A minibinder against an archaeal split barrel protein

The surface we are looking at is a stretch of beta strands, with hydrophobic and polar side chains and charged residues around its edges. It belongs to a general stress protein with an FMN-binding split barrel domain, from an unclassified member of Candidatus Bathyarchaeota. Every structure and binding outcome here comes from computation, with nothing measured.

The target sequence is MERWWTGVEEIEGLSSAFKQARLVFMTTFRDGEEISRPMTNFNEDPYKMMWFPTERKSRKVEDIKKNPKVLITFPSEKADEYYEISGKAAFEDAEVTARKWKWWFLYWHPAQRKRFWFPGGGSSPDRMIINVHPESARLVKKD

Our 82-residue binder starts as MIRIKLKVSKKEAKKLAKKIVKLFSIELKASKIDEDEDFDDDSDDVIFYAGAMARDKNGIYFLNITVKPADDDNVIVEIRLY

Predicted structure:
Amino acid sequence: MERWWTGVEEIEGLSSAFKQARLVFMTTFRDGEEISRPMTNFNEDPYKMMWFPTERKSRKVEDIKKNPKVLITFPSEKADEYYEISGKAAFEDAEVTARKWKWWFLYWHPAQRKRFWFPGGGSSPDRMIINVHPESARLVKKD
Amino acid sequence: MIRIKLKVSKKEAKKLAKKIVKLFSIELKASKIDEDEDFDDDSDDVIFYAGAMARDKNGIYFLNITVKPADDDNVIVEIRLY
């Protein structure tokens, strides 16, 4: 099967909407049902691999182990439209996970970090990263 | 899109966000929402994201809640409904 995302046509508005979506929704497939939850999004390019910090013991991690298909859904600027990216999920290796979690933690506003987090917060073995390789996307119009 | 900003105490921000998500889920019958939350709501950190997605015959609705610091005792809770 040809991978759409490698050199395929762009979808109007997708990149702009994706960059503006600080919160996206990841759908996993559990026993034949679609299950969705919010994910913090700091990815900039919906046509490249996306990554999302998560916890090892979360149910979405178990879902992905059984079925790597995922959907990433987020609103358009227009109230009657939304975008849906279809892709395959995989887990990042431990060394990259530790480094990227450090970056993710620094994503929070620096001025408040010292009041709510102290230096030397160690890496946790419960930390994981879900990598999503996008395969296709569509713009969906609501009724 | 509806956007509401509220200045609330740090102690109440997470509690408020959870109540809004629950109300949204009940009122829109969001039967496909995973109860597994990815936001760090177990930490002392008051900066987090919460949300819900609901589907009905007309499509998908999104609820986004962000919590940002405002001053020593308060945070800004921003609620967006798409």
């Amino acid at each position: 099967m040809e991978r759409w995302w490698t050199g395929v046509e762009e979808i109007e508005g997708l990149s702009s909407a994706f960059k503006q979506a600080r919160l996206v929704f990841m759908t996993t497939f559990r026993d034949g049902e679609e299950i969705s939850r919010p994910m913090t999004n700091f990815n900039e390019d919906p046509y490249k691999m996306m990554w999302f910090p998560t916890e090892r013991k979360s149910r979405k991690v178990e879902d992905i182990k059984k079925n790597p298909k995922v959907l990433i859904t987020f609103p358009s600027e227009k109230a009657d439209e939304y975008y849906e990216i279809s892709g395959k999920a995989a887990f990042e290796d431990a060394e990259v996970t530790a480094r990227k979690w450090k970056w993710w933690f620094l994503y929070w506003h620096p001025a408040q970090r010292k009041r709510f987090w102290f230096p030397g917060g160690g890496s946790s073995p419960d930390r994981m990263i879900i990598n999503v390789h996008p395969e296709s996307a569509r713009l969906v119009k609501k009724d | 899109m509806i956007r509401i900003k509220l200045k609330v105490s740090k102690k109440e921000a997470k509690k408020l966000a959870k109540k809004i998500v629950k109300l949204f889920s009940i009122e829109l019958k969001a039967s496909k929402i995973d109860e597994d939350e990815d936001f760090d709501d177990d930490s002392d950190d008051v900066i987090f994201y919460a949300g819900a997605m609901a589907r009905d015959k007309n499509g998908i609705y999104f609820l986004n809640i962000t919590v940002k610091p405002a001053d020593d005792d308060n945070v800004i809770v921003e609620i967006r409904l798409y």

Mutations are always in the binder. We compare each variant with the working design, the best one so far.

1. We begin with A50->R, in the binder's second strand, where alanine only grazes target L23. The mutation is predicted to neither help nor hurt binding. The variant cannot be placed reliably on the target, so what the arginine does is unknown, and we keep the starting design.

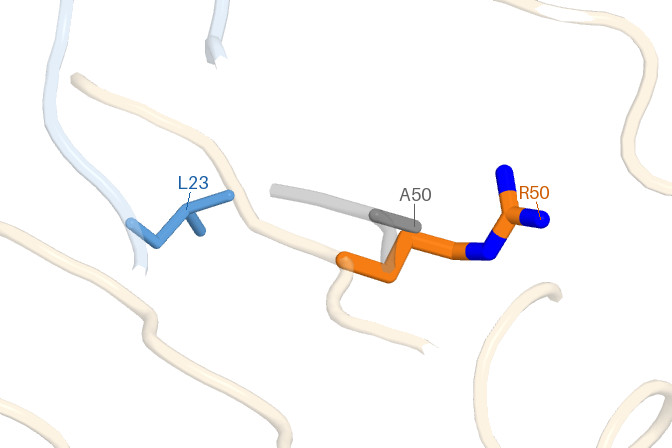
A50->R near target L23, with the old side chain gray, the new one orange and target residues blue. Throughout, dashed lines are the polar contacts of just the one model drawn; the text counts only contacts that most of the models share.

2. Next comes A50->V + F62->V. Binder A50 skims target L23, while F62, in the third strand, nestles among target F25, T73, F74, P75 and Y82. This variant is expected to bind more weakly than the working design. Its placement is uncertain. Valine may be too small to replace the ring, though either mutation could be responsible.

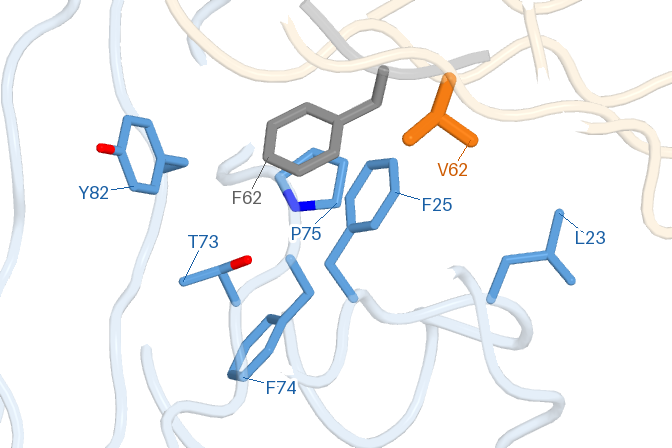
F62->V with target L23, F25, T73, F74, P75 and Y82.

3. Now take D34->E + F62->Y. Binder D34, in a loop, forms salt bridges with target R30 and R37 but lies near target D63, and F62 occupies its largely hydrophobic patch. Edited this way, the binder is predicted to bind less strongly. No dependable arrangement emerges. Burying tyrosine's hydroxyl might be costly, but the longer acid could also matter.

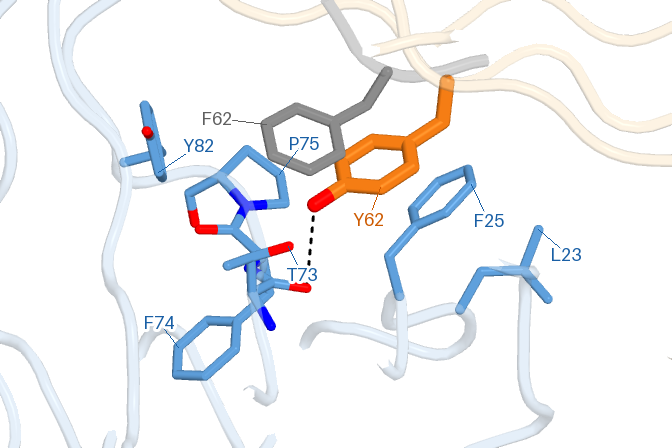
F62->Y with target F25, T73, F74, P75 and Y82.

4. Consider M53->E + N64->V. Binder M53, in the second strand, rests on target F25 and T73, and N64, in the third, on target L23. The prediction is a weaker binder than the working design. With the complex poorly defined, we can only suspect that a charge is unwelcome beside target F25, and we cannot judge the valine separately.

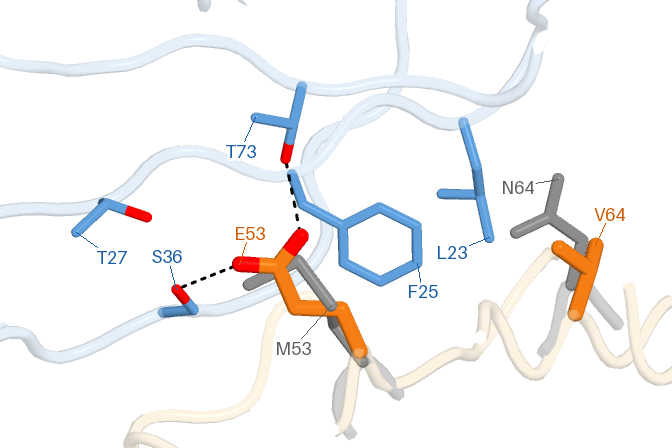
M53->E + N64->V with target L23, F25, T27, S36 and T73.

5. With N64->W, only the asparagine against target L23 changes. This mutation hurts predicted binding. The model settles on no trustworthy placement, but tryptophan may simply be too bulky here.

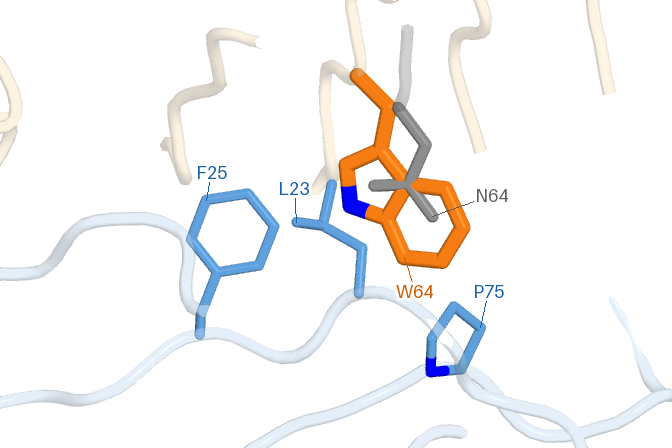
N64->W with target L23, F25 and P75.

6. We turn to the loops with D36->E + D72->S. Binder D36 brushes target R59, and D72 has no lasting contact. We expect weaker binding from this variant. Its position on the target is unresolved, and the sparse original contacts do not explain the loss.

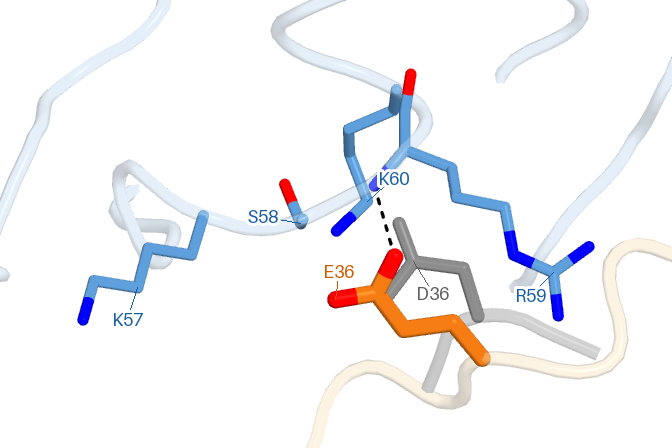
D36->E with target K57, S58, R59 and K60.

7. Here is I47->L + I60->M. Binder I47, in the second strand, makes no consistent target contact. I60, in the third, leans on target Y82 and hydrogen-bonds to the backbone of target K142. With these mutations, the binder should hold less tightly, by prediction. The complex is again uncertain. Flexible methionine may fit less snugly than branched isoleucine, though the leucine could contribute.

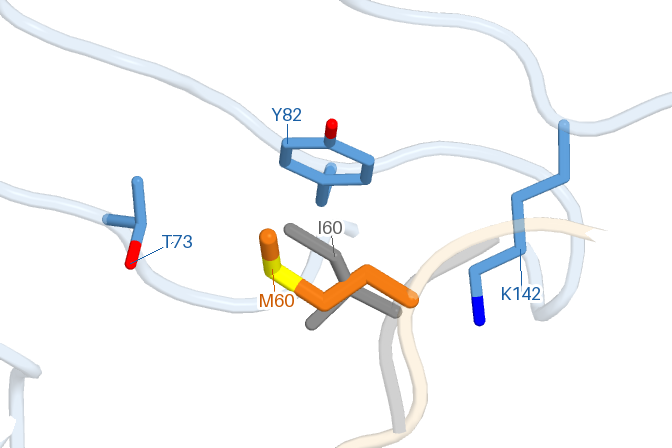
I60->M with target T73, Y82 and K142.

8. I60->H + F62->Y changes the two third-strand residues that share target Y82, with F62 also covering the patch around target F25. The computed result is a weaker binder, with no reliable placement. Both mutations add polarity to a greasy contact, a plausible cost. We still have the starting design.

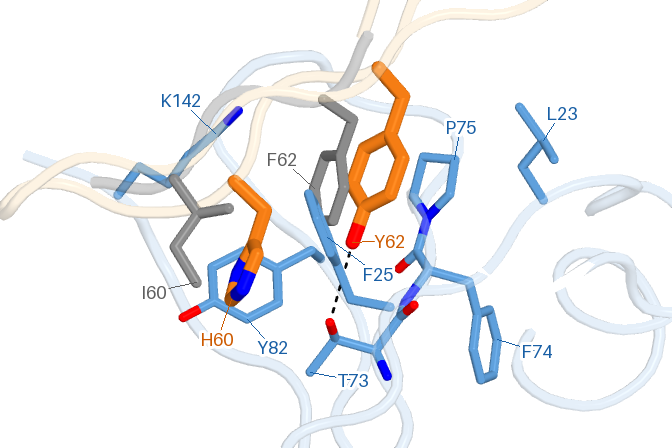
I60->H + F62->Y with target F25, T73, F74, P75, Y82 and K142.

9. N64->I again replaces the asparagine touching target L23. This mutation is predicted to help binding. The binder shifts, and I64 meets target L23, F25 and P75. A medium-sized hydrocarbon probably fills this spot better than an amide or a large ring. Valine, which lost, is shorter and came with another mutation. This becomes the working design.

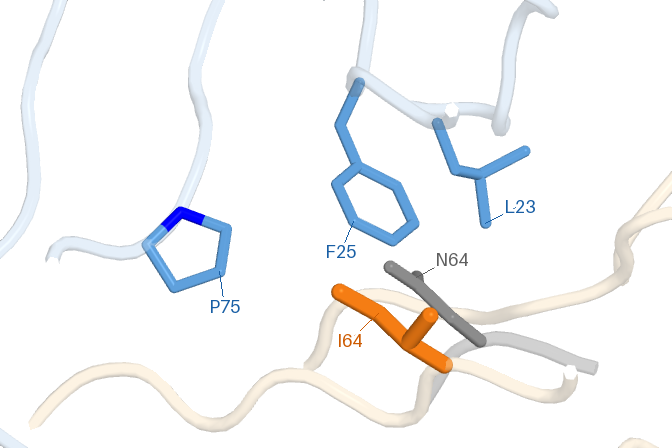
N64->I with target L23, F25 and P75.

10. Next is D41->I + Y49->L. Binder D41 is a loop residue without a regular partner, and Y49, in the second strand, starts out against target R22 and L23. This variant is expected to bind more strongly than the working design. Both new side chains reach target W108, and L49 keeps target L23. Binder F39 also gains target T40, and binder D34 forms salt bridges with target R37 and R59. Covering the tryptophan with nonpolar groups probably helps, though we cannot divide the credit. We carry both mutations forward.

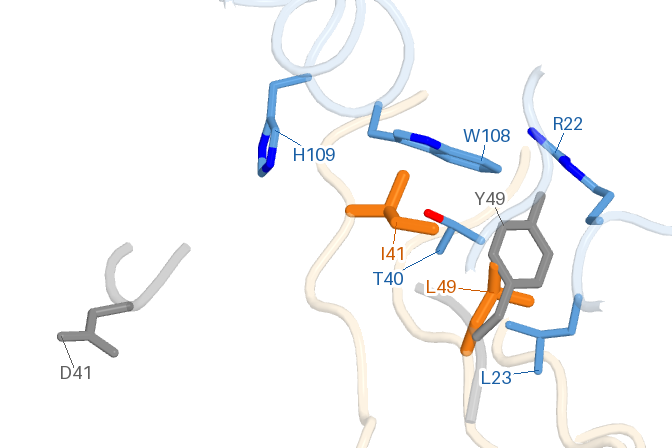
D41->I + Y49->L with target R22, L23, T40, W108 and H109.

11. Now we try D44->E + M53->Q. Binder D44, in the loop, has no persistent contact, while M53 has been lying against target F25 and T73. So edited, the binder is predicted to bind more strongly. E44 still finds no partner. Q53 keeps target F25, meets target S36, and hydrogen-bonds to target T27, S36 and T73, while binder I60 gains target T73. A neutral amide can both donate to and accept from these hydroxyls, which may distinguish it from the earlier glutamate. Glutamine is the likelier contributor, although untested alone, and both mutations join the working design.

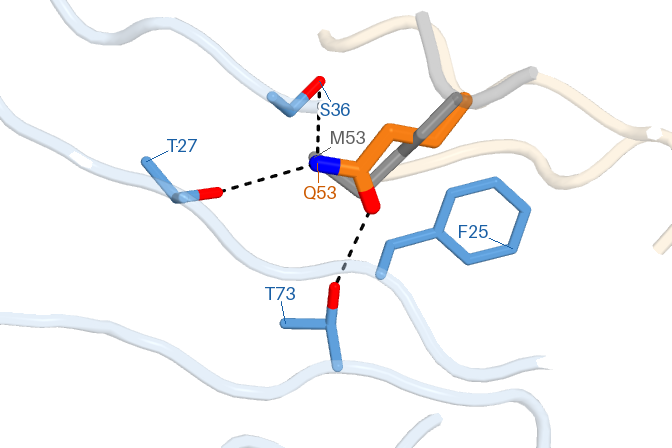
M53->Q with target F25, T27, S36 and T73.

12. Take E37->D + K68->E. Binder E37, in the loop, lies along target R37 and P38 and forms a salt bridge with target K60. K68, in the third strand, has no stable partner. The prediction is a weaker binder than the working design. D37 retains only target P38, while E68 gains a salt bridge with target R22. The shorter acid apparently cannot reach the lysine, and the new pairing does not seem to compensate.

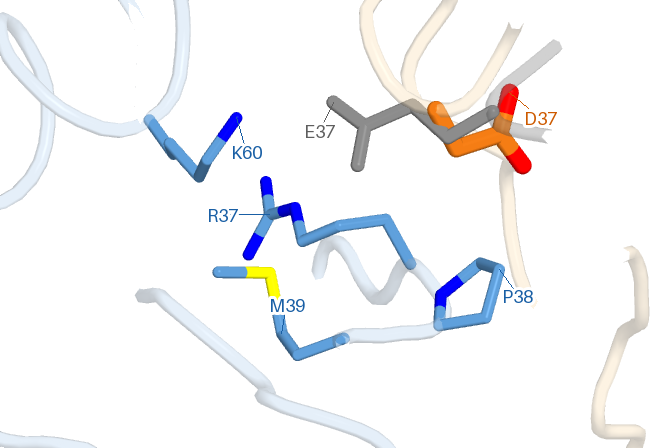
E37->D with target R37, P38, M39 and K60.

13. In D45->Q + L63->F, we change a loop aspartate that forms a salt bridge with target R22 and a third-strand leucine that just reaches target F25. The pair hurts predicted binding badly. Q45 loses the arginine, F63 remains marginal, and binder D42 loses its contact with target H109. Removing the charge may loosen the loop, though the larger ring could also disturb the binder's fold.

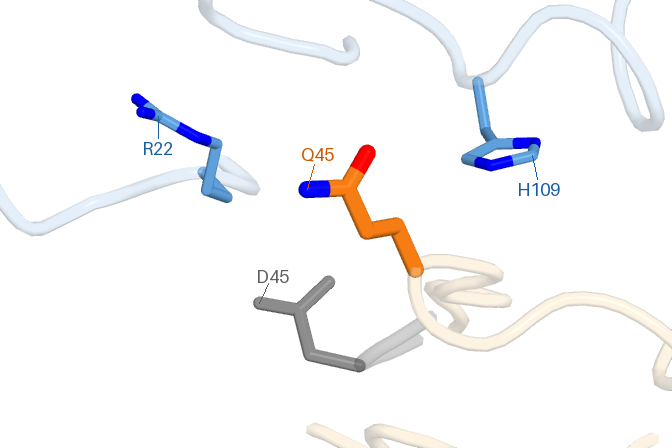
D45->Q with target R22 and H109.

14. We move to M1->I + D42->V. Binder M1 lightly touches target A79. D42, in the loop, sits against target H109 and A111, hydrogen-bonds to target Q112 and the A111 backbone, and pairs its own backbone with that of target W108. This variant is expected to bind more weakly. I1 settles on target A79, and V42 touches target W108, H109 and Q112, but without those hydrogen bonds. Binder D36 and I41 gain contacts, while binder F39 loses target L23, P38 and M39. The aspartate probably holds the loop in register in a way valine cannot.

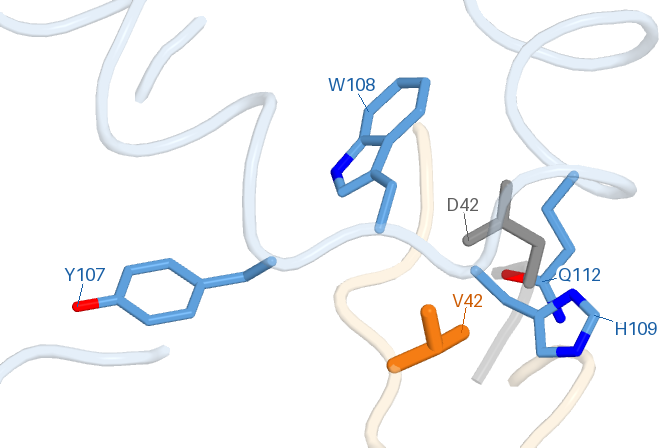
D42->V with target Y107, W108, H109 and Q112, the old binder laid onto the new pose.

15. I20->L alters a residue in the binder's first helix that has no sustained target contact. With this mutation, the binder is predicted to bind about as strongly as before. Leucine also stays clear of the target, as we might expect of a conservative swap outside the interface. The working design is unchanged.

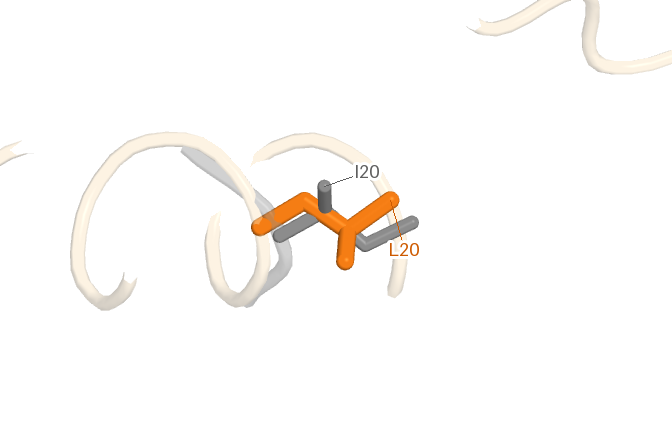
I20->L, with no target residue close enough to be drawn.

16. Consider D34->E + Q53->V. Binder D34 now rests against target R37 and R59, and Q53 sits beside target F25, bonded to the hydroxyls of target T27, S36 and T73. The prediction is a far weaker binder than the working design. E34 forms salt bridges with target R30, R37 and R59 and adds contacts at target I35 and S36, but approaches the like charge of target D63. V53 keeps only target F25, and binder I60 loses target T73. Losing glutamine's hydrogen bonds is a likely cause, although D34->E has now appeared in two losing pairs and may share the blame.

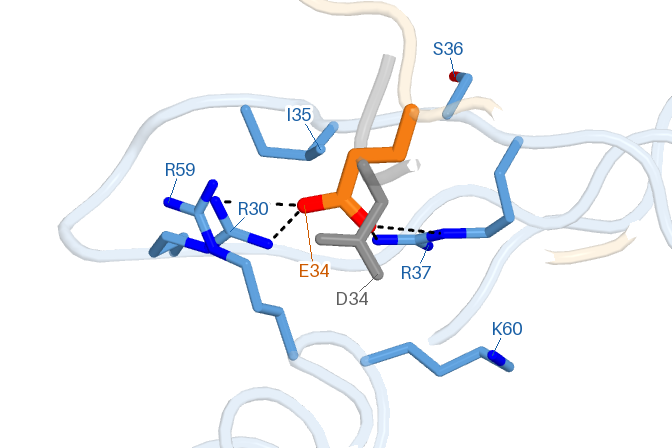
D34->E with target R30, I35, S36, R37, R59 and K60.

The best design overall is variant 11, carrying D41->I + D44->E + Y49->L + M53->Q + N64->I. It is predicted to bind far better than the start, with a confidently modelled interface.

Its sequence is MIRIKLKVSKKEAKKLAKKIVKLFSIELKASKIDEDEDFDIDSEDVIFLAGAQARDKNGIYFLIITVKPADDDNVIVEIRLY

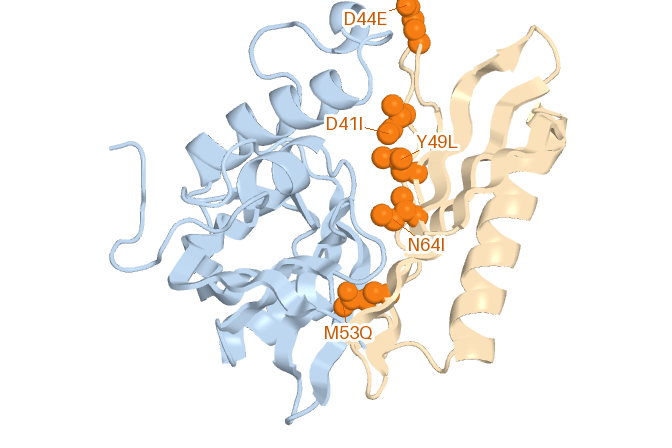
The final complex, with the target pale blue, the binder pale orange and side chains that differ from the start as orange spheres.

So what does this target want? The predictions favor a hydrophobic center: binder F62 and I64 over target F25 and P75, I60 against target T73 and Y82, and L49 and F39 on target L23. Beside it, they favor a neutral amide at binder position 53, bonding to target T27, S36 and T73.

Along the binder's loop, they favor nonpolar I41 against target W108, D42 hydrogen-bonding around target A111 and Q112, and acids that reach their partners, E37 for target K60 and D45 for target R22. Binder K32 also pairs its backbone with target S36, and R55 forms a salt bridge with target E34, though neither was varied.

They disfavor tryptophan at binder position 64. With the caution that these changes came in pairs, they also argue against replacing binder I60 or F62, putting glutamate or valine at 53, shortening E37, or giving up the aspartates at 42 and 45. Extra salt bridges are no guarantee of better predicted binding, especially when existing hydrogen bonds are lost.